# Side chains at the interface of a minibinder and a DUF596 protein

A phenylalanine in a loop of the target, a DUF596 domain-containing protein from Enterobacterales, offered its aromatic ring to a cluster of nonpolar side chains on an 87-residue minibinder. The changes in binding described here were predicted by a computational model, as were the structures, and none was observed experimentally.

Target sequence: MKPIIPDSLYEERAYTLEGMAIDALWGVSCPDEDIWNDAFPFEEKKEYFFAFLQRLLQDGKIKLASRGKFLEGSVDEQIALYREKFPKNQEEMDADAFDGFWFLTEECPGGIVWIHDSGYEDWT

Starting binder sequence: EIDLEKLKEVLKGKFVHTIAGAMQNIVLMKLMLEGKMTDEESRKVPDKLREIAMKKGVEEAAREVGDFLMKEYPEERDLVEAFLEAL

The predicted pose of the binder on its target:
Amino acid sequence: MKPIIPDSLYEERAYTLEGMAIDALWGVSCPDEDIWNDAFPFEEKKEYFFAFLQRLLQDGKIKLASRGKFLEGSVDEQIALYREKFPKNQEEMDADAFDGFWFLTEECPGGIVWIHDSGYEDWT
Amino acid sequence: EIDLEKLKEVLKGKFVHTIAGAMQNIVLMKLMLEGKMTDEESRKVPDKLREIAMKKGVEEAAREVGDFLMKEYPEERDLVEAFLEAL
Repeated sequence: MKPIIPDSLYEERAYTLEGMAIDALWGVSCPDEDIWNDAFPFEEKKEYFFAFLQRLLQDGKIKLASRGKFLEGSVDEQIALYREKFPKNQEEMDADAFDGFWFLTEECPGGIVWIHDSGYEDWT
Repeated sequence: EIDLEKLKEVLKGKFVHTIAGAMQNIVLMKLMLEGKMTDEESRKVPDKLREIAMKKGVEEAAREVGDFLMKEYPEERDLVEAFLEAL
């Protein structure tokens, strides 16, 4: 089930995450009260992550890129690719290294490029 | 707990921007989880990185931010150095 993200939470996260890598988005993909809750369920966190990611893409605040190139396709197509490749559980996300390790691997389809109001592209 | 050997391996050949972003996120999250850094303090680090990168490029920005983090949080030296060695 796709979580409903209040506009105020979305705007706050978009502001605080600007310039940070996609694994930072993963780290805060939950309600505020659960940020330090390491028992927050992986499947719920995953759906928060995709809800934030989709909205950031739809609003034009970010683009996804790999190896210096923007990913092709619509927002929906890029989200579908990400979902296809995404870890099945926390153990796969960590890969015995640390939370968010998967985002640094070759399995990750791409990282965030922040599109600043000035037009500056902040590649992460 | 962070496996530094796996981190060093996965960082090989990564885009400099990816290394810089991963460094600040991973180090900041660790410090906040340990109660050593507040949310307000943590937001200053990405601002510093961006400001330096606009003037000197992202590699220099990563090195300066890394040096700052090692000076302020010397217990994180090994973690920060793993990122800086990949640049």

That phenylalanine, Phe98, met binder Ile2, Leu7 and Ile26. The binder's second helix also reached target Trp123, Asp23 and Trp36, while its third touched target Thr16 and Tyr120. Each trial mutated the best binder so far, called the reference, and was compared with it.

## Around target Trp123 and the Phe98 loop

In trial 1, His17→Trp made computed binding go down. The histidine, in helix 2, had rested against target Trp123 and Thr124. The variant could not be placed reliably on the target, so it was only a guess that the larger indole lacked room.

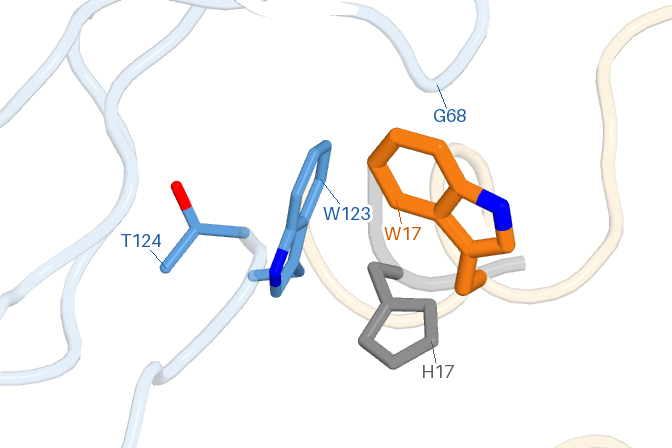
His17→Trp, with the old side chain in gray, the new one in orange, and target Gly68, Trp123 and Thr124 in blue. These views use one predicted model apiece and draw its polar contacts as dashes; the discussion ignores those that don't recur across predictions.

Trial 2 tested Lys6→Arg, and computed binding went down. From helix 1, the lysine had hydrogen-bonded to the backbone of target Ala95 and lain against Asp96, Ala97 and Phe101. Arginine kept the charge, but its broad, flat tip may have fitted poorly; no dependable structure was available to check.

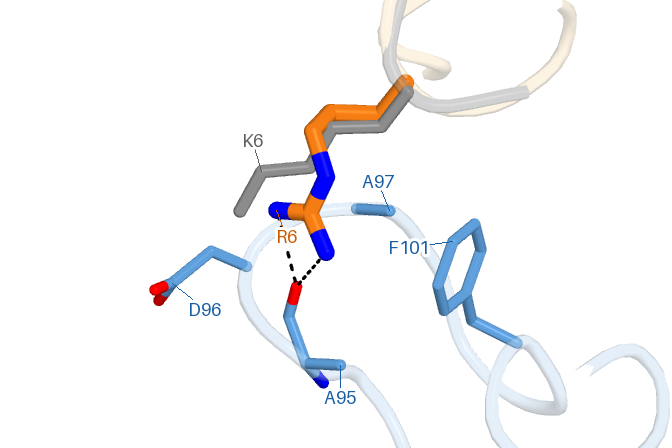
Lys6→Arg beside target Ala95, Asp96, Ala97 and Phe101.

With Ile26→Lys/Leu28→Glu in trial 3, computed binding went down sharply. Ile26 had leaned on target Phe98, whereas Leu28 had only grazed target Met20. A charge in the nonpolar cluster was a plausible cause, but the variant's placement was uncertain and the two effects could not be separated.

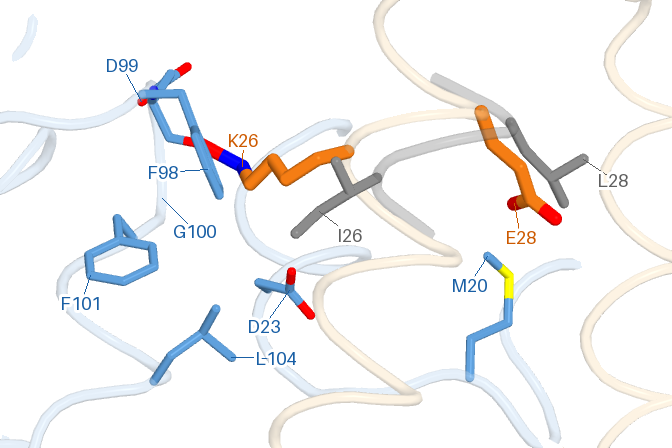
Ile26→Lys/Leu28→Glu among target residues including Met20, Asp23, Phe98 and Leu104.

Trial 4 paired Asp3→Asn/Asp39→Val, and computed binding went up. Asn3 kept the aspartate's packing and backbone-to-backbone hydrogen bond with target Ala97 and added a bond to the backbone of target Asp96. An amide can donate a hydrogen bond where a carboxylate cannot, and it avoids repelling an acidic neighbor.

Position 39 had no lasting target contact before or after. Elsewhere, binder Phe15 gained contact with target Arg67 and Gly68, and binder Gln24 bonded to the backbone of target Gly19. Neither mutation could be credited alone, and both entered the reference.

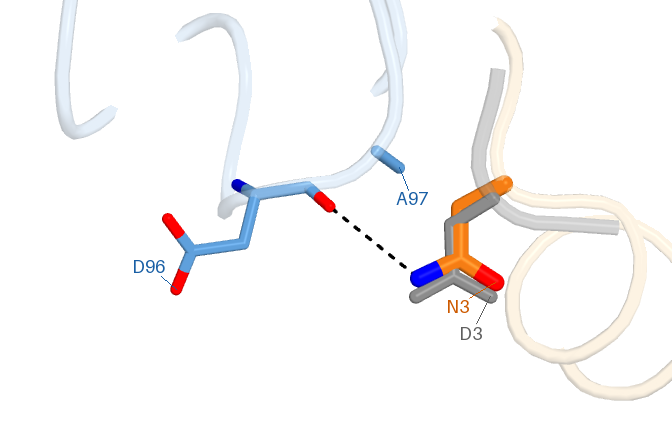
Asp3→Asn next to target Asp96 and Ala97.

Ile2→Val, in trial 5, left computed binding essentially unchanged. Valine still reached target Phe98, suggesting that a slightly smaller nonpolar group sufficed, although binder Phe15 lost touch with target Gly68. The reference kept isoleucine.

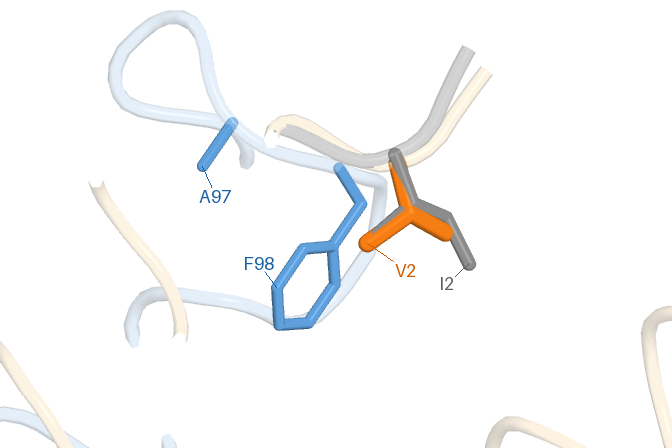
Ile2→Val with target Ala97 and Phe98.

## Target Asp23, Phe98 and the strands near Tyr120

Trial 6 introduced Asn25→Gln, which sent computed binding down. The asparagine had hydrogen-bonded to target Asp23 while touching Met20, Asp23 and Ala24. Glutamine lost that bond and the Met20 contact, perhaps because its extra methylene carried the amide too far. Binder Phe15 also left target Arg67, and a new salt bridge from binder Arg50 to target Asp122 evidently did not compensate.

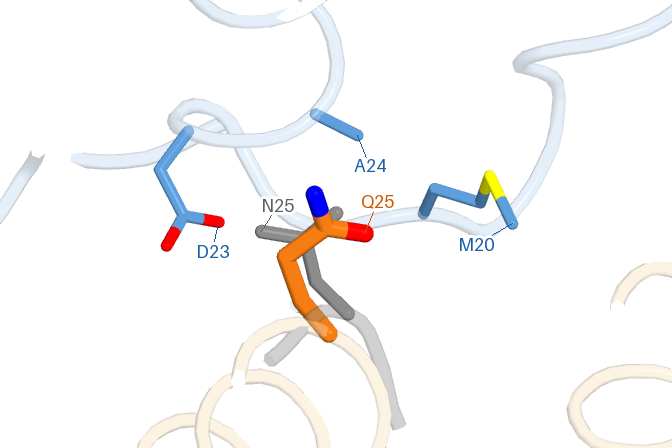
Asn25→Gln facing target Met20, Asp23 and Ala24.

After Leu7→His in trial 7, computed binding went down steeply. Leucine had pressed against target Phe98, and the variant yielded no trustworthy arrangement of the complex. A flat, polar imidazole was probably a poor substitute for a branched hydrocarbon there.

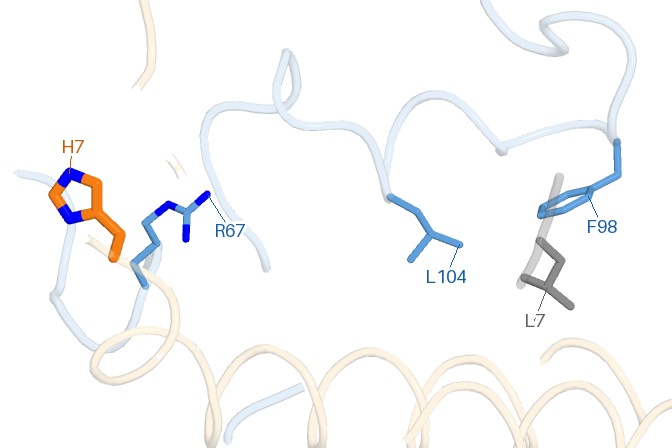
Leu7→His, overlaid on the reference's pose, with target Arg67, Phe98 and Leu104.

In trial 8, Arg50→Asn drove computed binding far down. The arginine, in helix 3, had lain along target His116 and Tyr120; asparagine instead hydrogen-bonded to target Asp122. Binder Phe15, Gln24 and Pro46 lost their respective contacts with target Gly68, Gly19 and Met20, while binder Lys6 gained a salt bridge to target Asp96 and binder Val39 met target Thr16. Such scattered changes suggested that the binder had shifted unfavorably, despite its new polar contacts.

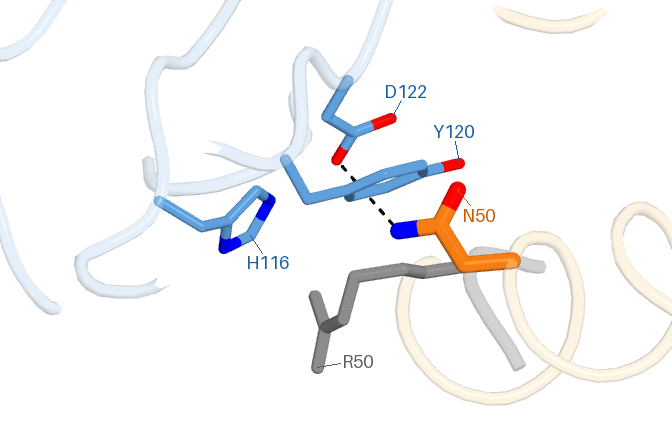
Arg50→Asn near target His116, Tyr120 and Asp122.

Trial 9 combined Thr18→His/Met32→Gln, and computed binding went down. Position 18 still only brushed target Leu104 and Thr124, now along with Phe103. Gln32 stayed against target Trp36, where a polar amide may have suited the indole less than methionine had. The contacts did not reveal which mutation was responsible.

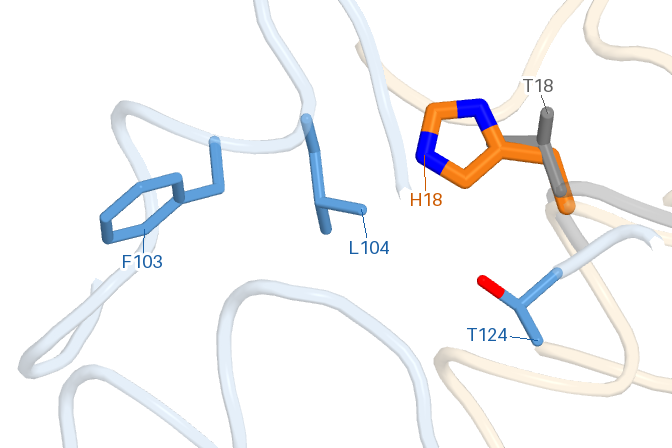
Thr18→His with target Phe103, Leu104 and Thr124.

## The binder's amino terminus and first helix

With Ile2→Gln in trial 10, computed binding went down a long way. Isoleucine had covered part of target Phe98, and the variant could not be positioned with confidence. Since valine had been tolerated, polarity was a likely problem: an amide gives up favorable contacts with water when tucked against a nonpolar ring.

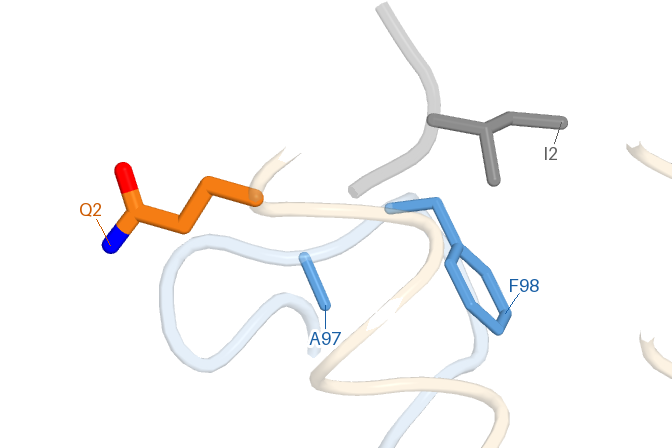
Ile2→Gln, overlaid on the reference's pose, with target Ala97 and Phe98.

Trial 11, Leu7→Val, brought computed binding sharply down. Valine still touched target Phe98, while binder Val39 gained target Thr16 and binder Phe15 lost target Gly68. These changes hardly explained so large a drop. Taken with the histidine result, it suggested that position 7 needed leucine's reach and shape as well as its nonpolar character.

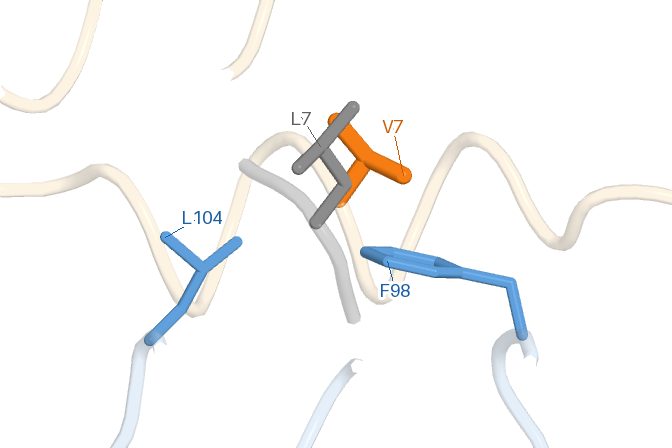
Leu7→Val beside target Phe98 and Leu104.

For Glu1→Asp/Leu28→Tyr, trial 12, computed binding went down. Either acid at position 1 merely skimmed target Ala97. Tyrosine lost the leucine's faint contact with target Met20, and binder Asn25 also parted from that methionine. Looser packing there may have mattered, though neither mutation was tested alone.

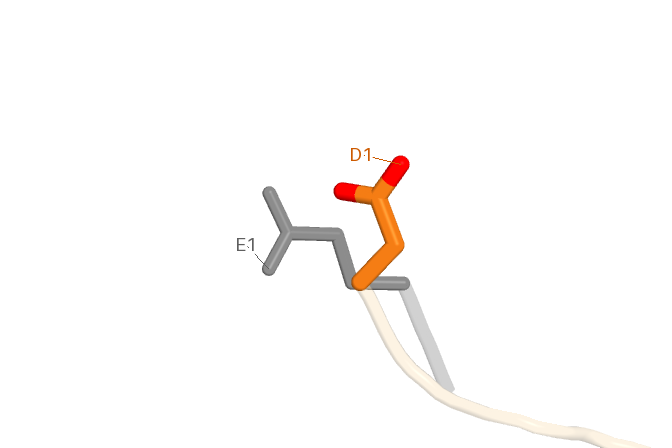
Glu1→Asp, with no target residue near enough to be drawn.

## Target Gly19, Trp36 and the binder's third helix

Trial 13 made Gln24→Arg/Arg43→Met, and computed binding went down markedly. Arg24 preserved the glutamine's hydrogen bond to the backbone of target Gly19 and added contact with Met20. Arg43 had bonded to the backbones of target Thr16 and Glu18, but methionine, with no side-chain donor, scarcely reached Thr16. Binder Phe15 also came away from target Arg67 and Gly68. The lost hydrogen bonds were a reasonable suspect, although Arg24 could have contributed.

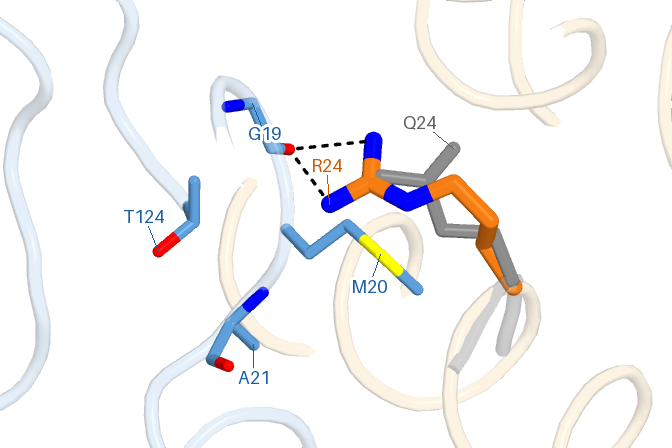
Gln24→Arg with target Gly19, Met20, Ala21 and Thr124.

In trial 14, Leu33→Arg made computed binding go up. Arginine kept the leucine's contact with target Trp36 and added a salt bridge to target Asp38. Its long stem apparently served the ring while its charged tip reached the acid. Although binder Phe15 lost target Gly68, Arg33 joined the reference.

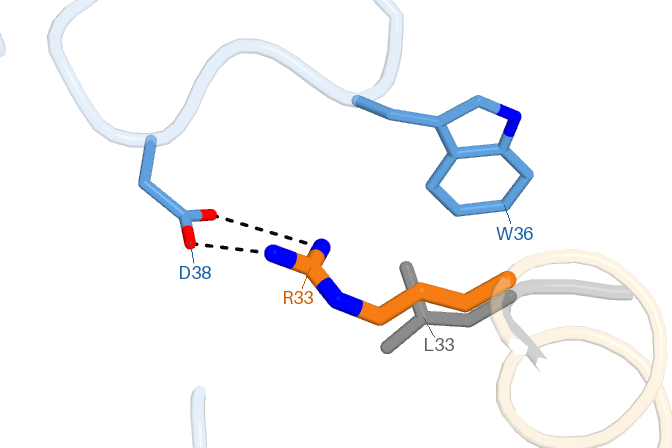
Leu33→Arg beside target Trp36 and Asp38.

Trial 15 tested Leu49→Tyr, and computed binding went up. Neither residue at this helix 3 position held a persistent contact with the target, so the interface offered no explanation. An effect on the binder's own packing was possible. Tyr49 was carried forward.

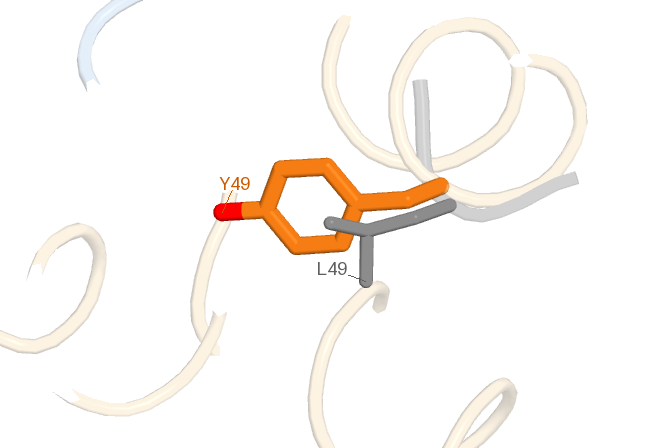
Leu49→Tyr, with no target residue within drawing range.

With Arg33→Lys in trial 16, computed binding went down. Lysine made only glancing contact with target Trp36 and Asp38, where arginine had provided packing and a salt bridge. Positive charge alone seemed insufficient without arginine's length and planar guanidinium, and the reference retained Arg33.

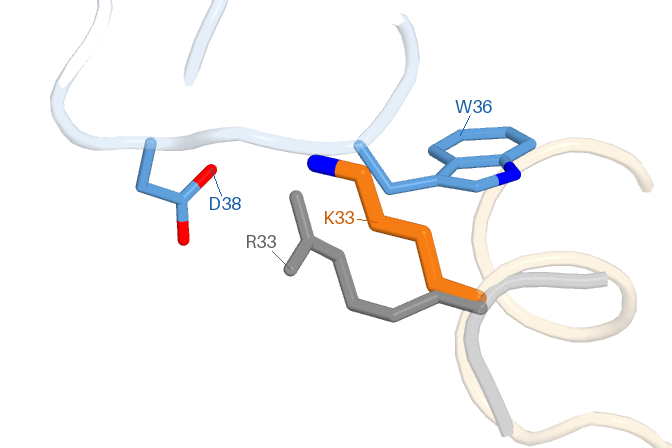
Arg33→Lys beside target Trp36 and Asp38.

Arg50→Ala, in trial 17, left computed binding about level and was not adopted. Alanine gave up the packing against target His116 and Tyr120, only just reaching Tyr120 and Asp122. The arginine's contacts therefore looked dispensable, and the large drop in trial 8 more likely reflected something asparagine introduced, such as its low helix propensity or a shifted fit.

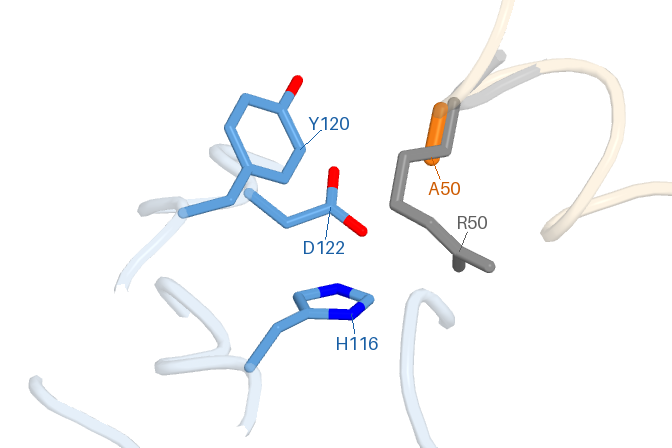
Arg50→Ala near target His116, Tyr120 and Asp122.

## Target Glu106 and the Asp23 helix

Trial 18 combined Ile2→Lys/Lys14→Asn, and computed binding went down. Neither new residue engaged the target steadily. Gone were Ile2's contact with target Phe98 and Lys14's salt bridge to target Glu106 and hydrogen bond to the Leu104 backbone. Binder Asn3 rearranged its bonding to target Ala97 and met Phe98, while binder Lys6 lost its hold on target Ala95 and Phe101. Either mutation could have accounted for the decline.

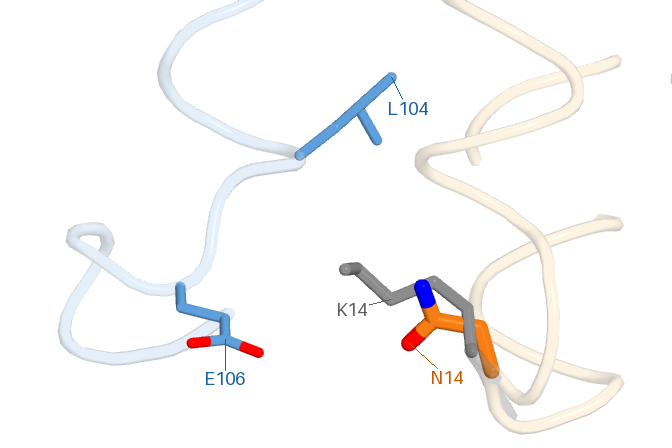
Lys14→Asn with target Leu104 and Glu106.

After Asn25→Ser in trial 19, computed binding went up. Serine kept the hydrogen bond to target Asp23 and nestled against Ala21 and Ala24, where asparagine had lain against Asp23 and Ala24. Binder Met29 gained contact with target Ala24 and Val28, and binder Val39 with target Tyr15. The smaller side chain probably let the helices settle closer, consistent with the drop for the longer glutamine. Ser25 was kept.

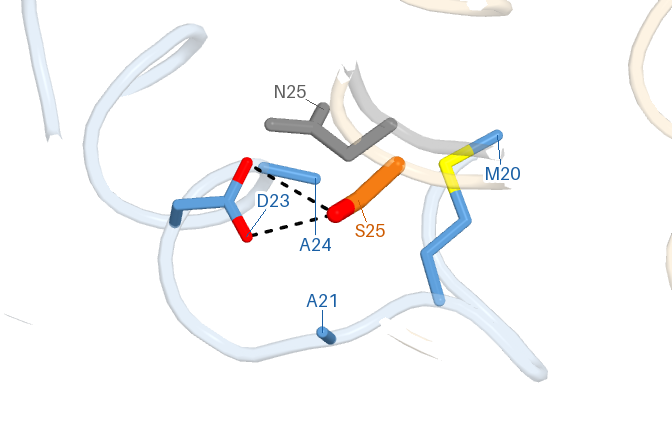
Asn25→Ser facing target Met20, Ala21, Asp23 and Ala24.

## The whole interface

The best design overall carried Asp3→Asn/Asn25→Ser/Leu33→Arg/Asp39→Val/Leu49→Tyr, and its computed binding was far above that of the start.

Final binder sequence: EINLEKLKEVLKGKFVHTIAGAMQSIVLMKLMREGKMTVEESRKVPDKYREIAMKKGVEEAAREVGDFLMKEYPEERDLVEAFLEAL

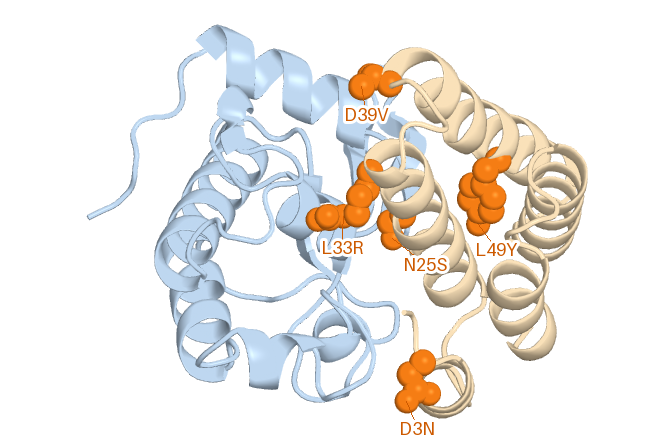
The final complex, with the target in pale blue, the binder in pale orange, and side chains that differ from the start as orange spheres.

The predictions favored a nonpolar cover for target Phe98: isoleucine or valine at binder position 2, leucine at 7 and, less certainly, isoleucine at 26. They preferred a small hydrogen-bonding residue at 25, facing target Asp23, and arginine at 33, spanning target Trp36 and Asp38. Binder Lys6 and His17 were worth retaining, as Lys14, Met32 and Arg43 appeared to be from paired mutations. Asn3 and Val39 were favored together, and Tyr49 without a clear reason.

The predictions disfavored polar or charged replacements around target Phe98, valine at binder position 7, bulkier residues at 6, 17 and 25, lysine at 33, and asparagine at 50, where arginine and alanine served about equally well.